Designing a minibinder against DksA

The target is the RNA polymerase-binding protein DksA from Desulfonatronum: MTHEQLDSFRRSLEELLAETTANVDRINSAIRDVVPSCADDNDRATLEAERRMLLLQADRERRLKREILLAFHRMDLGDYGSCESCGEAIDMRRLDVHPAARMCVQCMREIERGMEVDWARAGASYGRVWG

The starting design is a 76-residue minibinder: SQRALEATARHIMVRAGDLIIDVMGSEPLTPEDAREVREARTEVVDVFRRAERAGASDELLDKLAIVIEKLRELLQ

Computed backbone of the complex, before any changes:
Amino acid sequence: MTHEQLDSFRRSLEELLAETTANVDRINSAIRDVVPSCADDNDRATLEAERRMLLLQADRERRLKREILLAFHRMDLGDYGSCESCGEAIDMRRLDVHPAARMCVQCMREIERGMEVDWARAGASYGRVWG
Amino acid sequence: SQRALEATARHIMVRAGDLIIDVMGSEPLTPEDAREVREARTEVVDVFRRAERAGASDELLDKLAIVIEKLRELLQ
């Protein structure tokens, strides 16, 4: 990877970080604006559904932000573009679309397959996954 | 264990937080302080990856990410 290519990816990540940070702030503000009111039970149920959707959106944005921050660290160490699972180079076309990608397509497929298996096992012993 | 790893992550976050406080307001950082900040970020990222593999909650991972972001901001 040339210095010019690395600089281009760094700029893309900086823009994406700014965008994700602004999105998290906007969504958090919107969540605060969905306040309990003296509205009837139907309005309350609608507000709770809206709040839940905003929380899910915020979670997605925060997860993307984590990936961006890890990508900056990889750049600073000089190992940006290496798959964290297998160590092979990540295809430049994948990085063009997903500059915060941590894994090559092959390793991502293996993880997705493993998640499908884990869901099947979790379904058999279903409970609160995190506690 | 996941409990032990969570305790390690909290300890590392406290140490990184103390460093952030110690160097905050002294920007641009001295080369020595910048080196310490880079080392702290590496330590926080390493525990982030371990916690992630162990299935840590989004709450813990988000707290670690906040510390990583603050350490990066100090280096700019």
């Amino acid at each position: 990877m040339t210095h010019e290519q690395l600089d281009s990816f760094r700029r893309s990540l900086e823009e994406l970080l700014a965008e994700t940070t602004a999105n998290v702030d906007r969504i958090n503000s919107a969540i605060r604006d969905v306040v309990p009111s003296c509205a009837d039970d139907n309005d309350r149920a609608t507000l709770e559904a809206e709040r839940r959707m905003l929380l899910l959106q915020a979670d997605r944005e925060r997860r993307l932000k984590r990936e961006i921050l890890l990508a900056f660290h990889r750049m600073d160490l000089g190992d940006y573009g290496s798959c964290e699972s297998c160590g092979e180079a990540i295809d430049m076309r994948r990085l063009d679309v997903h500059p915060a990608a941590r894994m090559c397509v092959q390793c991502m497929r293996e993880i997705e397959r493993g998640m499908e298996v884990d869901w099947a096992r979790a379904g058999a012993s279903y409970g609160r996954v995190w506690g | 264990s996941q409990r032990a790893l969570e305790a390690t992550a909290r300890h590392i976050m406290v140490r990184a937080g103390d460093l952030i406080i110690d160097v905050m307001g002294s920007e641009p950082l001295t080369p020595e302080d910048a080196r310490e900040v880079r080392e702290a970020r590496t330590e926080v990222v390493d525990v982030f990856r371990r916690a992630e593999r162990a299935g840590a909650s989004d709450e813990l991972l988000d707290k670690l990410a906040i510390v990583i972001e603050k350490l990066r901001e100090l280096l700019q």

The site on DksA is mostly helical. Its hydrophobic residues L69, L70 and F72 lie beside H73, among the basic R62, R63, K65, R66 and R74 and the acidic E67 and D76, while loops contribute E84 and R102. The binder meets this surface with its second and third helices. All structures and binding effects here are computed estimates that would need confirming by experiment. Each trial mutates the best design so far, called the reference, which at first is the starting design.

1. Could T42D/R72Y weaken the interaction with the target? Yes, it is predicted to weaken it greatly. On binder helix 2, D42 turns a glancing contact with target H73 into a hydrogen bond, and on helix 3, Y72 rests against target F72 as the arginine did. Binder I68 and E69 gain packing against target L69 and K65, respectively, but binder V45 loses target L70. That hydrophobic loss may outweigh the gains, though neither mutation can be singled out. The reference stays.

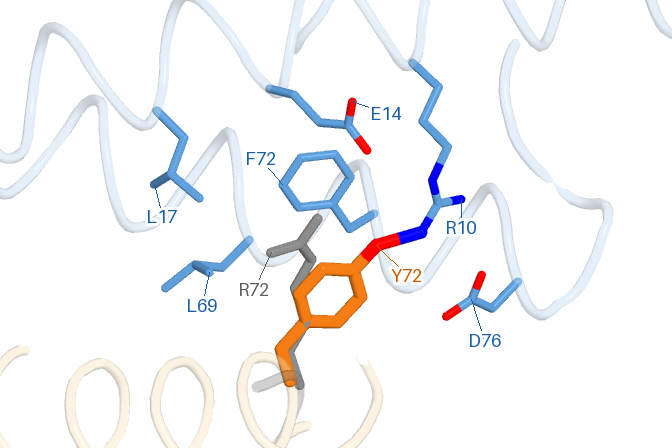
R72Y is shown with the old side chain in gray, the new one in orange and target residues, including E14, L17, L69 and F72, in blue. Dashes in these pictures mark polar contacts in a single prediction; the text follows the consensus of the predictions, so the two can differ.

2. Is binding better after M24R/R72Y, or not? Not better; it is predicted to be far worse. Binder M24 lies in a loop without lasting target contact, while binder R72 leans on target F72. The variant cannot be placed reliably on DksA, so no new contacts explain the result. R72Y is common to both setbacks, which makes it a suspect without proving it responsible.

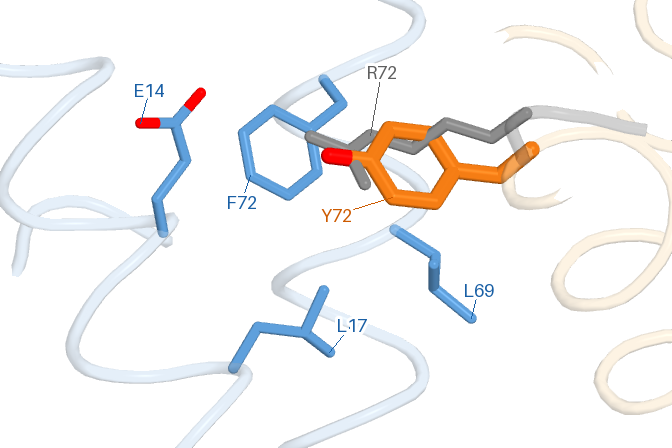
R72Y is shown near target E14, L17, L69 and F72.

3. Does the A56W/D62E variant still hold onto the target as well as before? No, its modelled hold is much weaker, and its position is uncertain. In the reference, D62 on binder helix 3 lies against target R62 and forms a salt bridge with target R66. Glutamate keeps the charge but adds a carbon, which may spoil that fit. The bulky tryptophan could also disturb the binder loop, where A56 has no regular target partner.

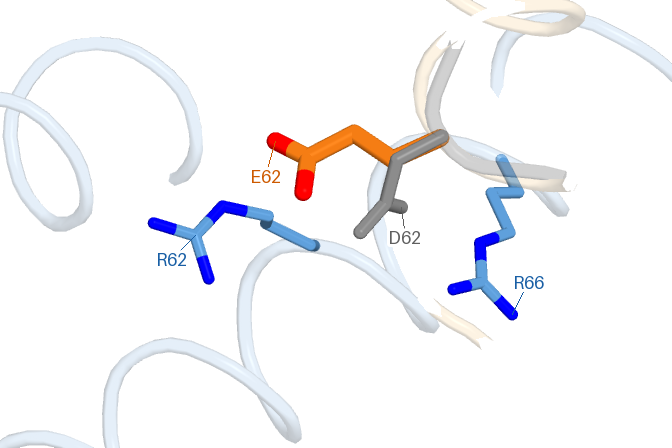
D62E is shown with target R62 and R66, with the variant overlaid on the earlier design's pose.

4. Does the D58A/E69F variant bind the target less well than the reference? Yes, far less well in the prediction. Both mutations remove acids from binder helix 3, where D58 pairs with target R63 and R66, and E69 pairs with target K65 while touching L69. Neither replacement keeps a consistent contact, and the binder adopts a different pose. These acids probably help align the helix with the target's basic stretch.

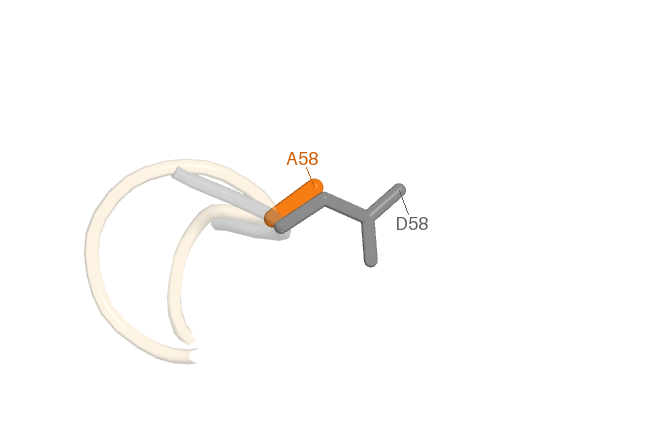
D58A is shown with the old binder overlaid on the new pose and no target residue near enough to draw.

5. Could S26R/R49Y weaken the interaction with the target? Unlikely; it is predicted to strengthen it. On binder helix 2, R49 forms a salt bridge with target E84 but sits near the like charges of target R74 and R102. The neutral Y49 hydrogen-bonds to E84 and lies against both it and target L70. Relief of repulsion and added packing plausibly explain the gain, although S26R, in a binder loop without lasting target contact before or after, may contribute. Both mutations enter the reference.

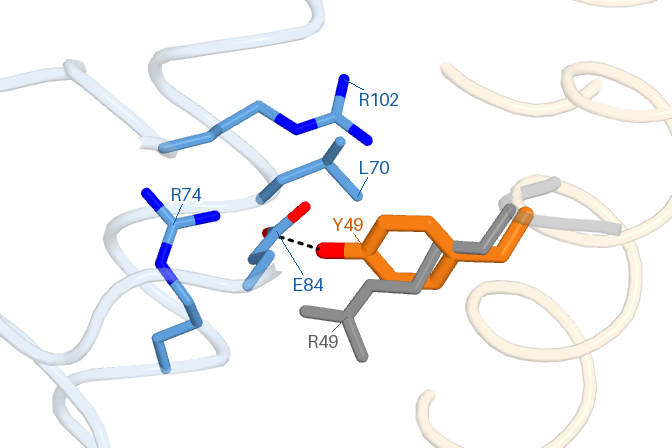
R49Y is shown among target L70, R74, E84 and R102.

6. Is binding better after E52D/R72F, or not? Not better; computed binding is far worse, with no dependable pose. E52 on binder helix 2 forms a salt bridge with target R102 despite the nearby negative charge of target E67, and the shorter aspartate may not reach as well. Phenylalanine at binder position 72 might seem a natural partner for target F72, but like tyrosine it appears here in a losing pair. Either mutation could be responsible.

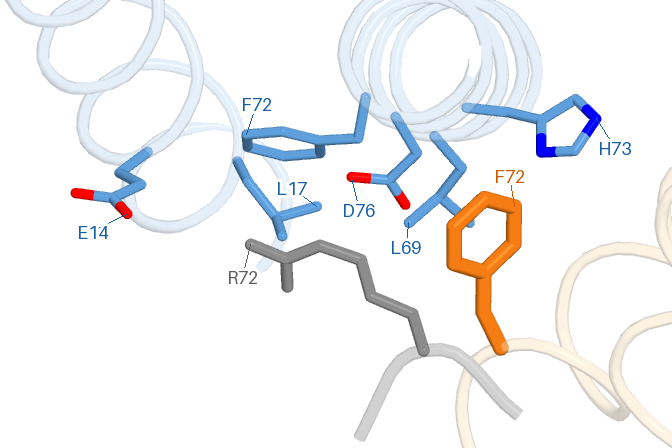
R72F is shown with target residues including E14, L69, F72 and H73.

7. Does the R41L/D58E variant still hold onto the target as well as before? No, it is expected to hold on much less well. R41 on binder helix 2 hydrogen-bonds to target H73 and pairs with target D76, whereas leucine only rests against H73. Binder E58 keeps the salt bridge to target R66 but gives up the one to R63, along with the backbone hydrogen bond and packing at R66. Binder V45 also parts from target L70. The lost charge pairs are a plausible cause, and they show that keeping a charge need not keep its partners.

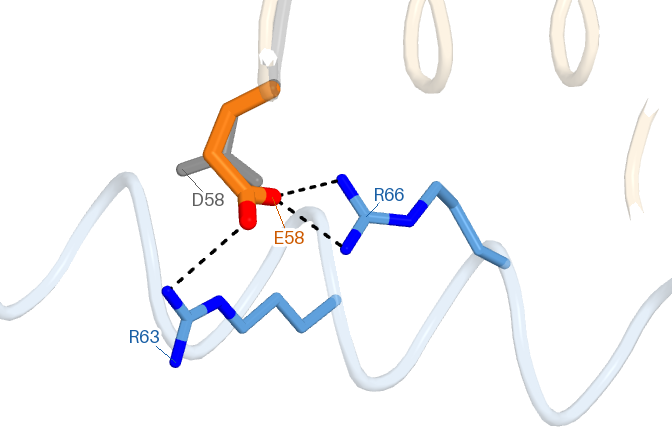
D58E is shown beside target R63 and R66.

8. Does the D62Q/E69N variant bind the target less well than the reference? Yes, its predicted binding falls sharply. Neutral amides replace the helix 3 acids that pair with target R66 and K65. Amides can hydrogen-bond but cannot form salt bridges, and neither finds a stable partner as the binder takes up another pose. Polarity alone seems insufficient opposite this basic surface.

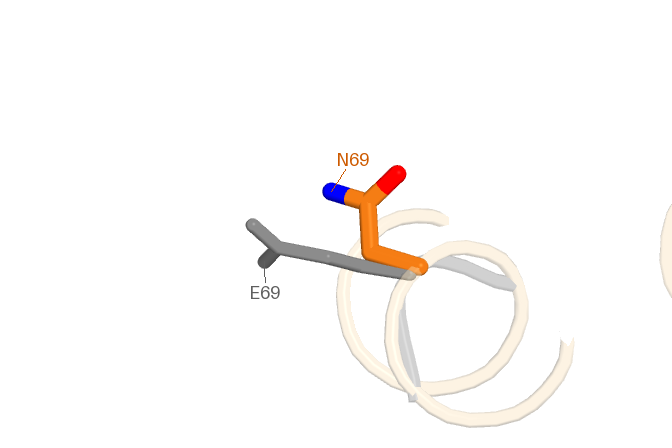
E69N is shown with the old binder superimposed on the new pose and no target residue within drawing distance.

9. Could Y49L/E69Y weaken the interaction with the target? Yes, a large loss is predicted, and the binder's placement becomes unreliable. Leucine cannot make the hydrogen bond that binder Y49 offers target E84, and tyrosine cannot make the salt bridge between binder E69 and target K65. Both replacements could still provide packing, so the missing polar interactions are a reasonable explanation, though no trustworthy structure confirms it.

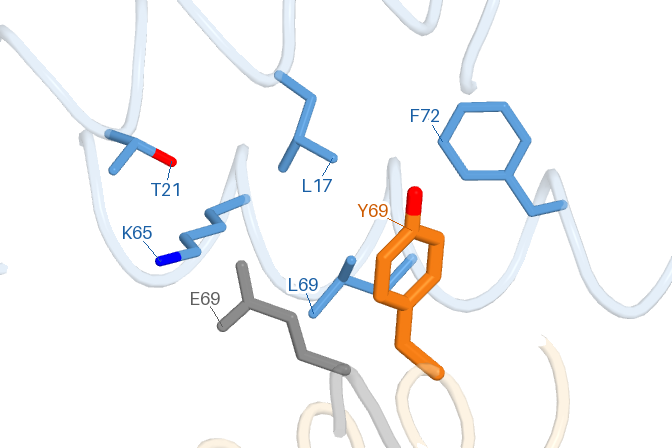
E69Y is shown with target L17, T21, K65, L69 and F72.

10. Is binding better after Y49R/E52L, or not? Not better; it is modelled as far worse, with no clear binding arrangement. Binder position 49 regains the positive charge that originally sat near target R74 and R102, while position 52 loses the acid that pairs with R102. Leucine would relieve the repulsion from target E67, but together the mutations make this part of helix 2 more positive, which probably suits the target's arginines poorly.

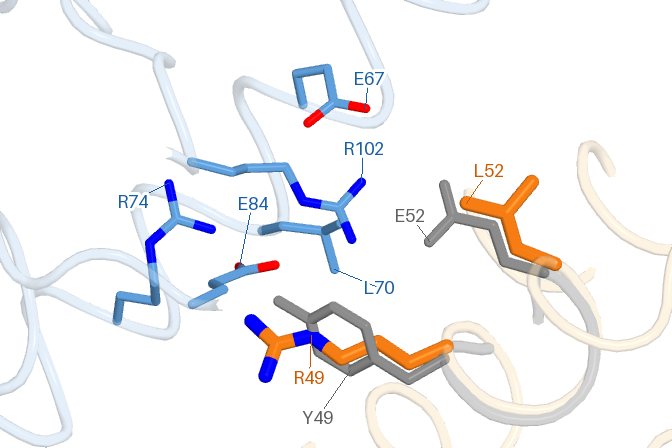
Y49R/E52L is shown with target E67, L70, R74, E84 and R102, with the variant placed on the earlier design's pose.

11. Does the R41S/L61Q variant still hold onto the target as well as before? No, its computed hold is far weaker. The short binder S41 only grazes target H73 and has no salt bridge to D76. On helix 3, Q61 lies against target R66 as the leucine did. Elsewhere, binder V45 loses target L70, and binder D58 loses its packing and backbone hydrogen bond with R66. As with R41L, the changes suggest that arginine's reach and charge help seat helix 2.

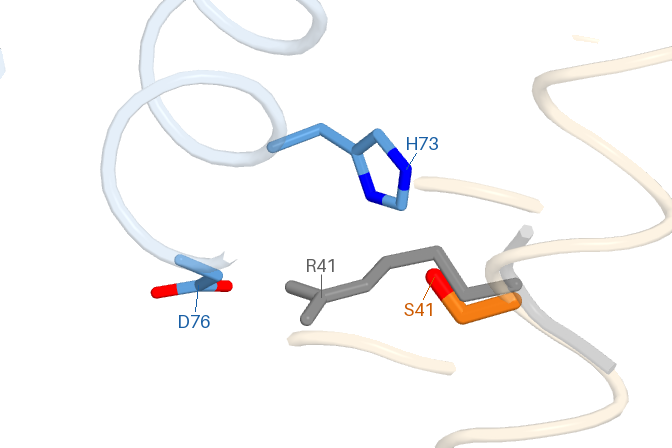
R41S is shown with target H73 and D76.

12. Does the T8E/E36A variant bind the target less well than the reference? No, it is predicted to bind about as well. Binder positions 8, on helix 1, and 36, on helix 2, have no sustained contact with DksA before or after mutation, which probably explains why their charges can change with so little effect. With no clear gain, the reference stays as it is.

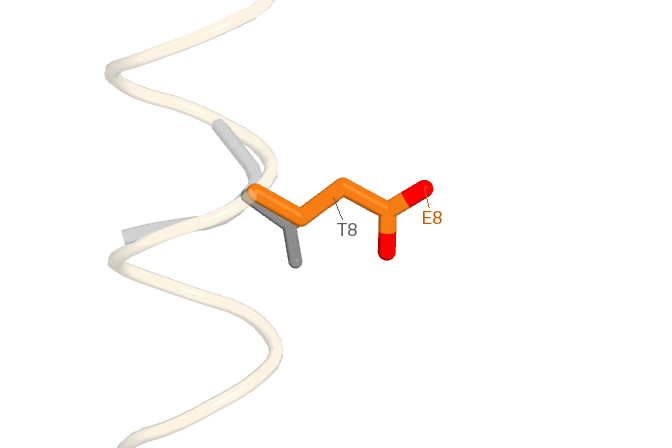
T8E is shown with no target residue close enough to draw.

13. Could R41A/T42R weaken the interaction with the target? Yes, it is expected to weaken it severely. Alanine gives up the contacts of binder R41 with target H73 and D76, and the new arginine next door only brushes H73, as the threonine did. Binder V45 again loses target L70, and binder D58 its backbone hydrogen bond to target R66. Neighbouring helical residues point about a hundred degrees apart, which may be why R42 does not stand in for R41.

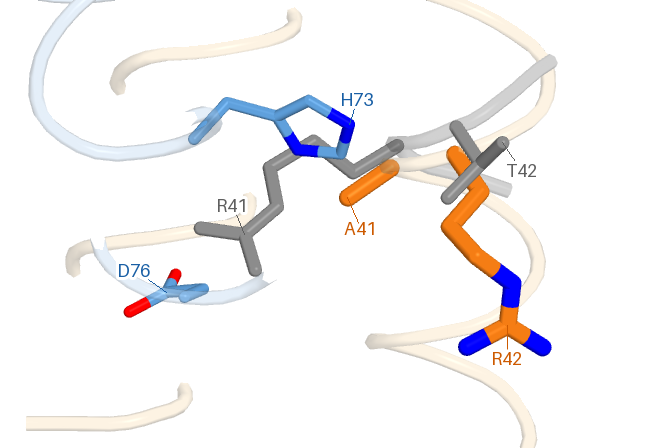
R41A/T42R is shown beside target H73 and D76.

14. Is binding better after R41T/E52W, or not? Not better; the prediction is far worse, and no pose can be trusted. The mutations remove the charges with which binder helix 2 pairs with target D76 at one end of the site and target R102 further along. Threonine is short and tryptophan bulky, so poor fit may add to the loss of those salt bridges.

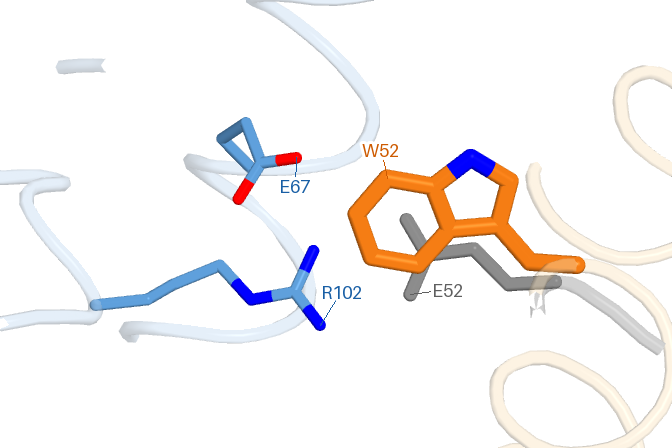
E52W is shown with target E67 and R102, with the variant superimposed on the earlier design's pose.

15. Does the R41T/A65I variant still hold onto the target as well as before? No, it holds on far less well in the model. On binder helix 3, A65 only skims target R66 and L69, and the larger isoleucine makes fuller contact with R66. However, binder T41 scarcely reaches target H73 and cannot form the salt bridge with D76. Binder V45 loses target L70, and binder D58 its packing and backbone hydrogen bond with R66. The result fits the other R41 replacements, leaving the effect of A65I alone unknown.

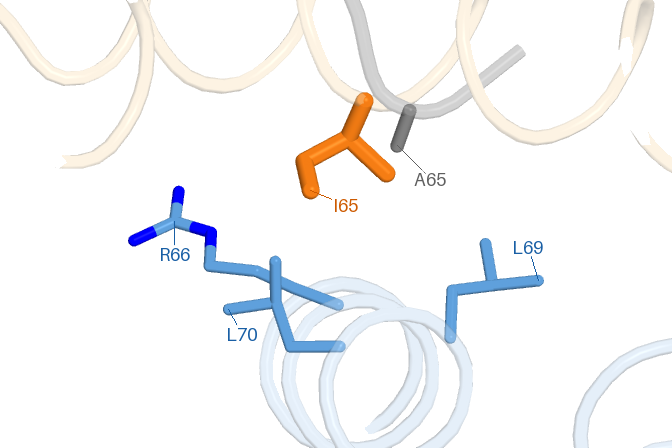
A65I is shown near target R66, L69 and L70.

16. Does the F48Y/I66A variant bind the target less well than the reference? No, it is predicted to bind better. On binder helix 2, Y48 keeps the phenylalanine's packing against target R66 and L70 and adds a hydrogen bond to R66. Binder position 66, on helix 3, has no persistent target contact as either isoleucine or alanine, so the added hydroxyl is the likelier cause, though it is not tested alone. Binder D58 loses its packing and backbone hydrogen bond with R66, which suggests that these are dispensable. Both mutations join the reference.

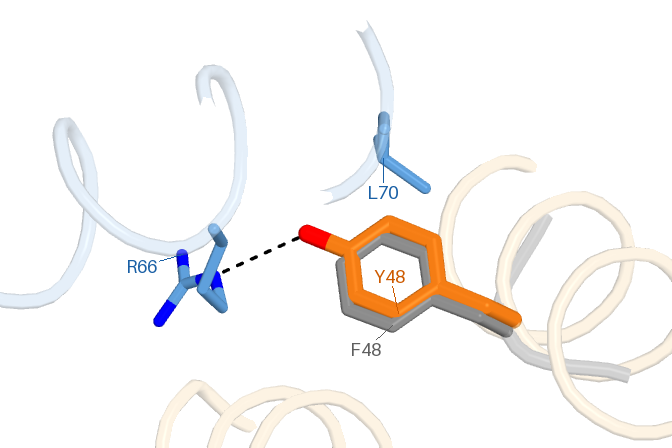
F48Y is shown with target R66 and L70.

17. Could Y49W/L61K weaken the interaction with the target? Yes, it is computed to weaken it greatly. In the reference, binder Y49 touches target L70, E84 and R102. Tryptophan keeps L70 and R102 but loses E84, hydrogen bond included. Binder K61 still lies along target R66 but brings a positive charge close to it. The pose shifts, and binder E52 leaves both target E67 and its salt-bridge partner R102. The larger ring, the repulsion or both may be responsible, and neither mutation is kept.

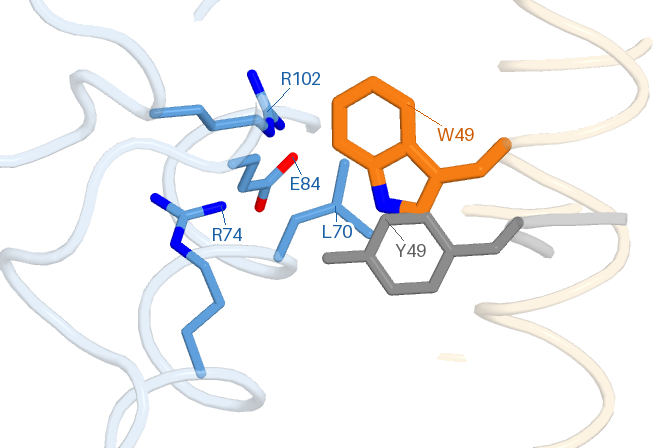
Y49W is shown among target L70, R74, E84 and R102.

The best design overall comes from trial 16, carries S26R/F48Y/R49Y/I66A and is predicted to bind far better than the start, with a confidently modelled interface: SQRALEATARHIMVRAGDLIIDVMGREPLTPEDAREVREARTEVVDVYYRAERAGASDELLDKLAAVIEKLRELLQ

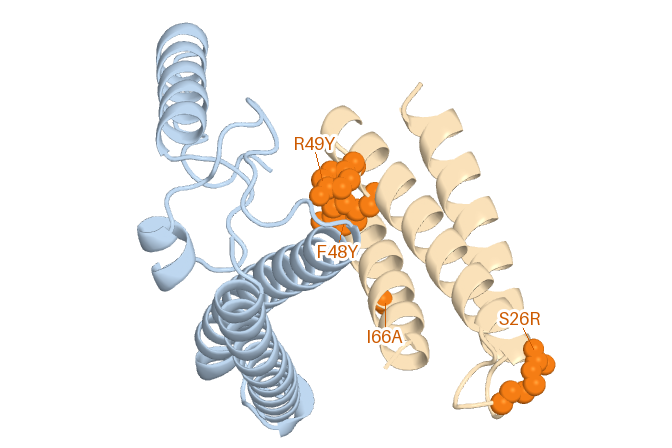
The final complex is shown with the target in pale blue, the binder in pale orange and the side chains that differ from the start as orange spheres.

On binder helix 2, the predictions favor hydrophobic packing combined with well-placed polar groups. V45, Y48 and Y49 gather around target L70, and the tyrosines hydrogen-bond to target R66 and E84, respectively. On either side, the long, positive R41 reaches target H73 and D76, and the acidic E52 pairs with target R102.

On binder helix 3, they favor acids facing the target's basic stretch: D58 for target R63 and R66, D62 for target R62 and R66, and E69 for target K65. The nonpolar binder residues L61 and A65 lie against target R66, while binder R72 rests on target F72 and pairs with target E14.

Because the mutations come in pairs, lessons about single positions remain inferences. Still, the predictions argue against replacing binder R41, neutralizing or resizing the interface acids, putting an aromatic ring at binder position 72, or exchanging Y49 for leucine or tryptophan. They also favor keeping positive charge out of binder positions 49 and 61, where it would face the target's arginines.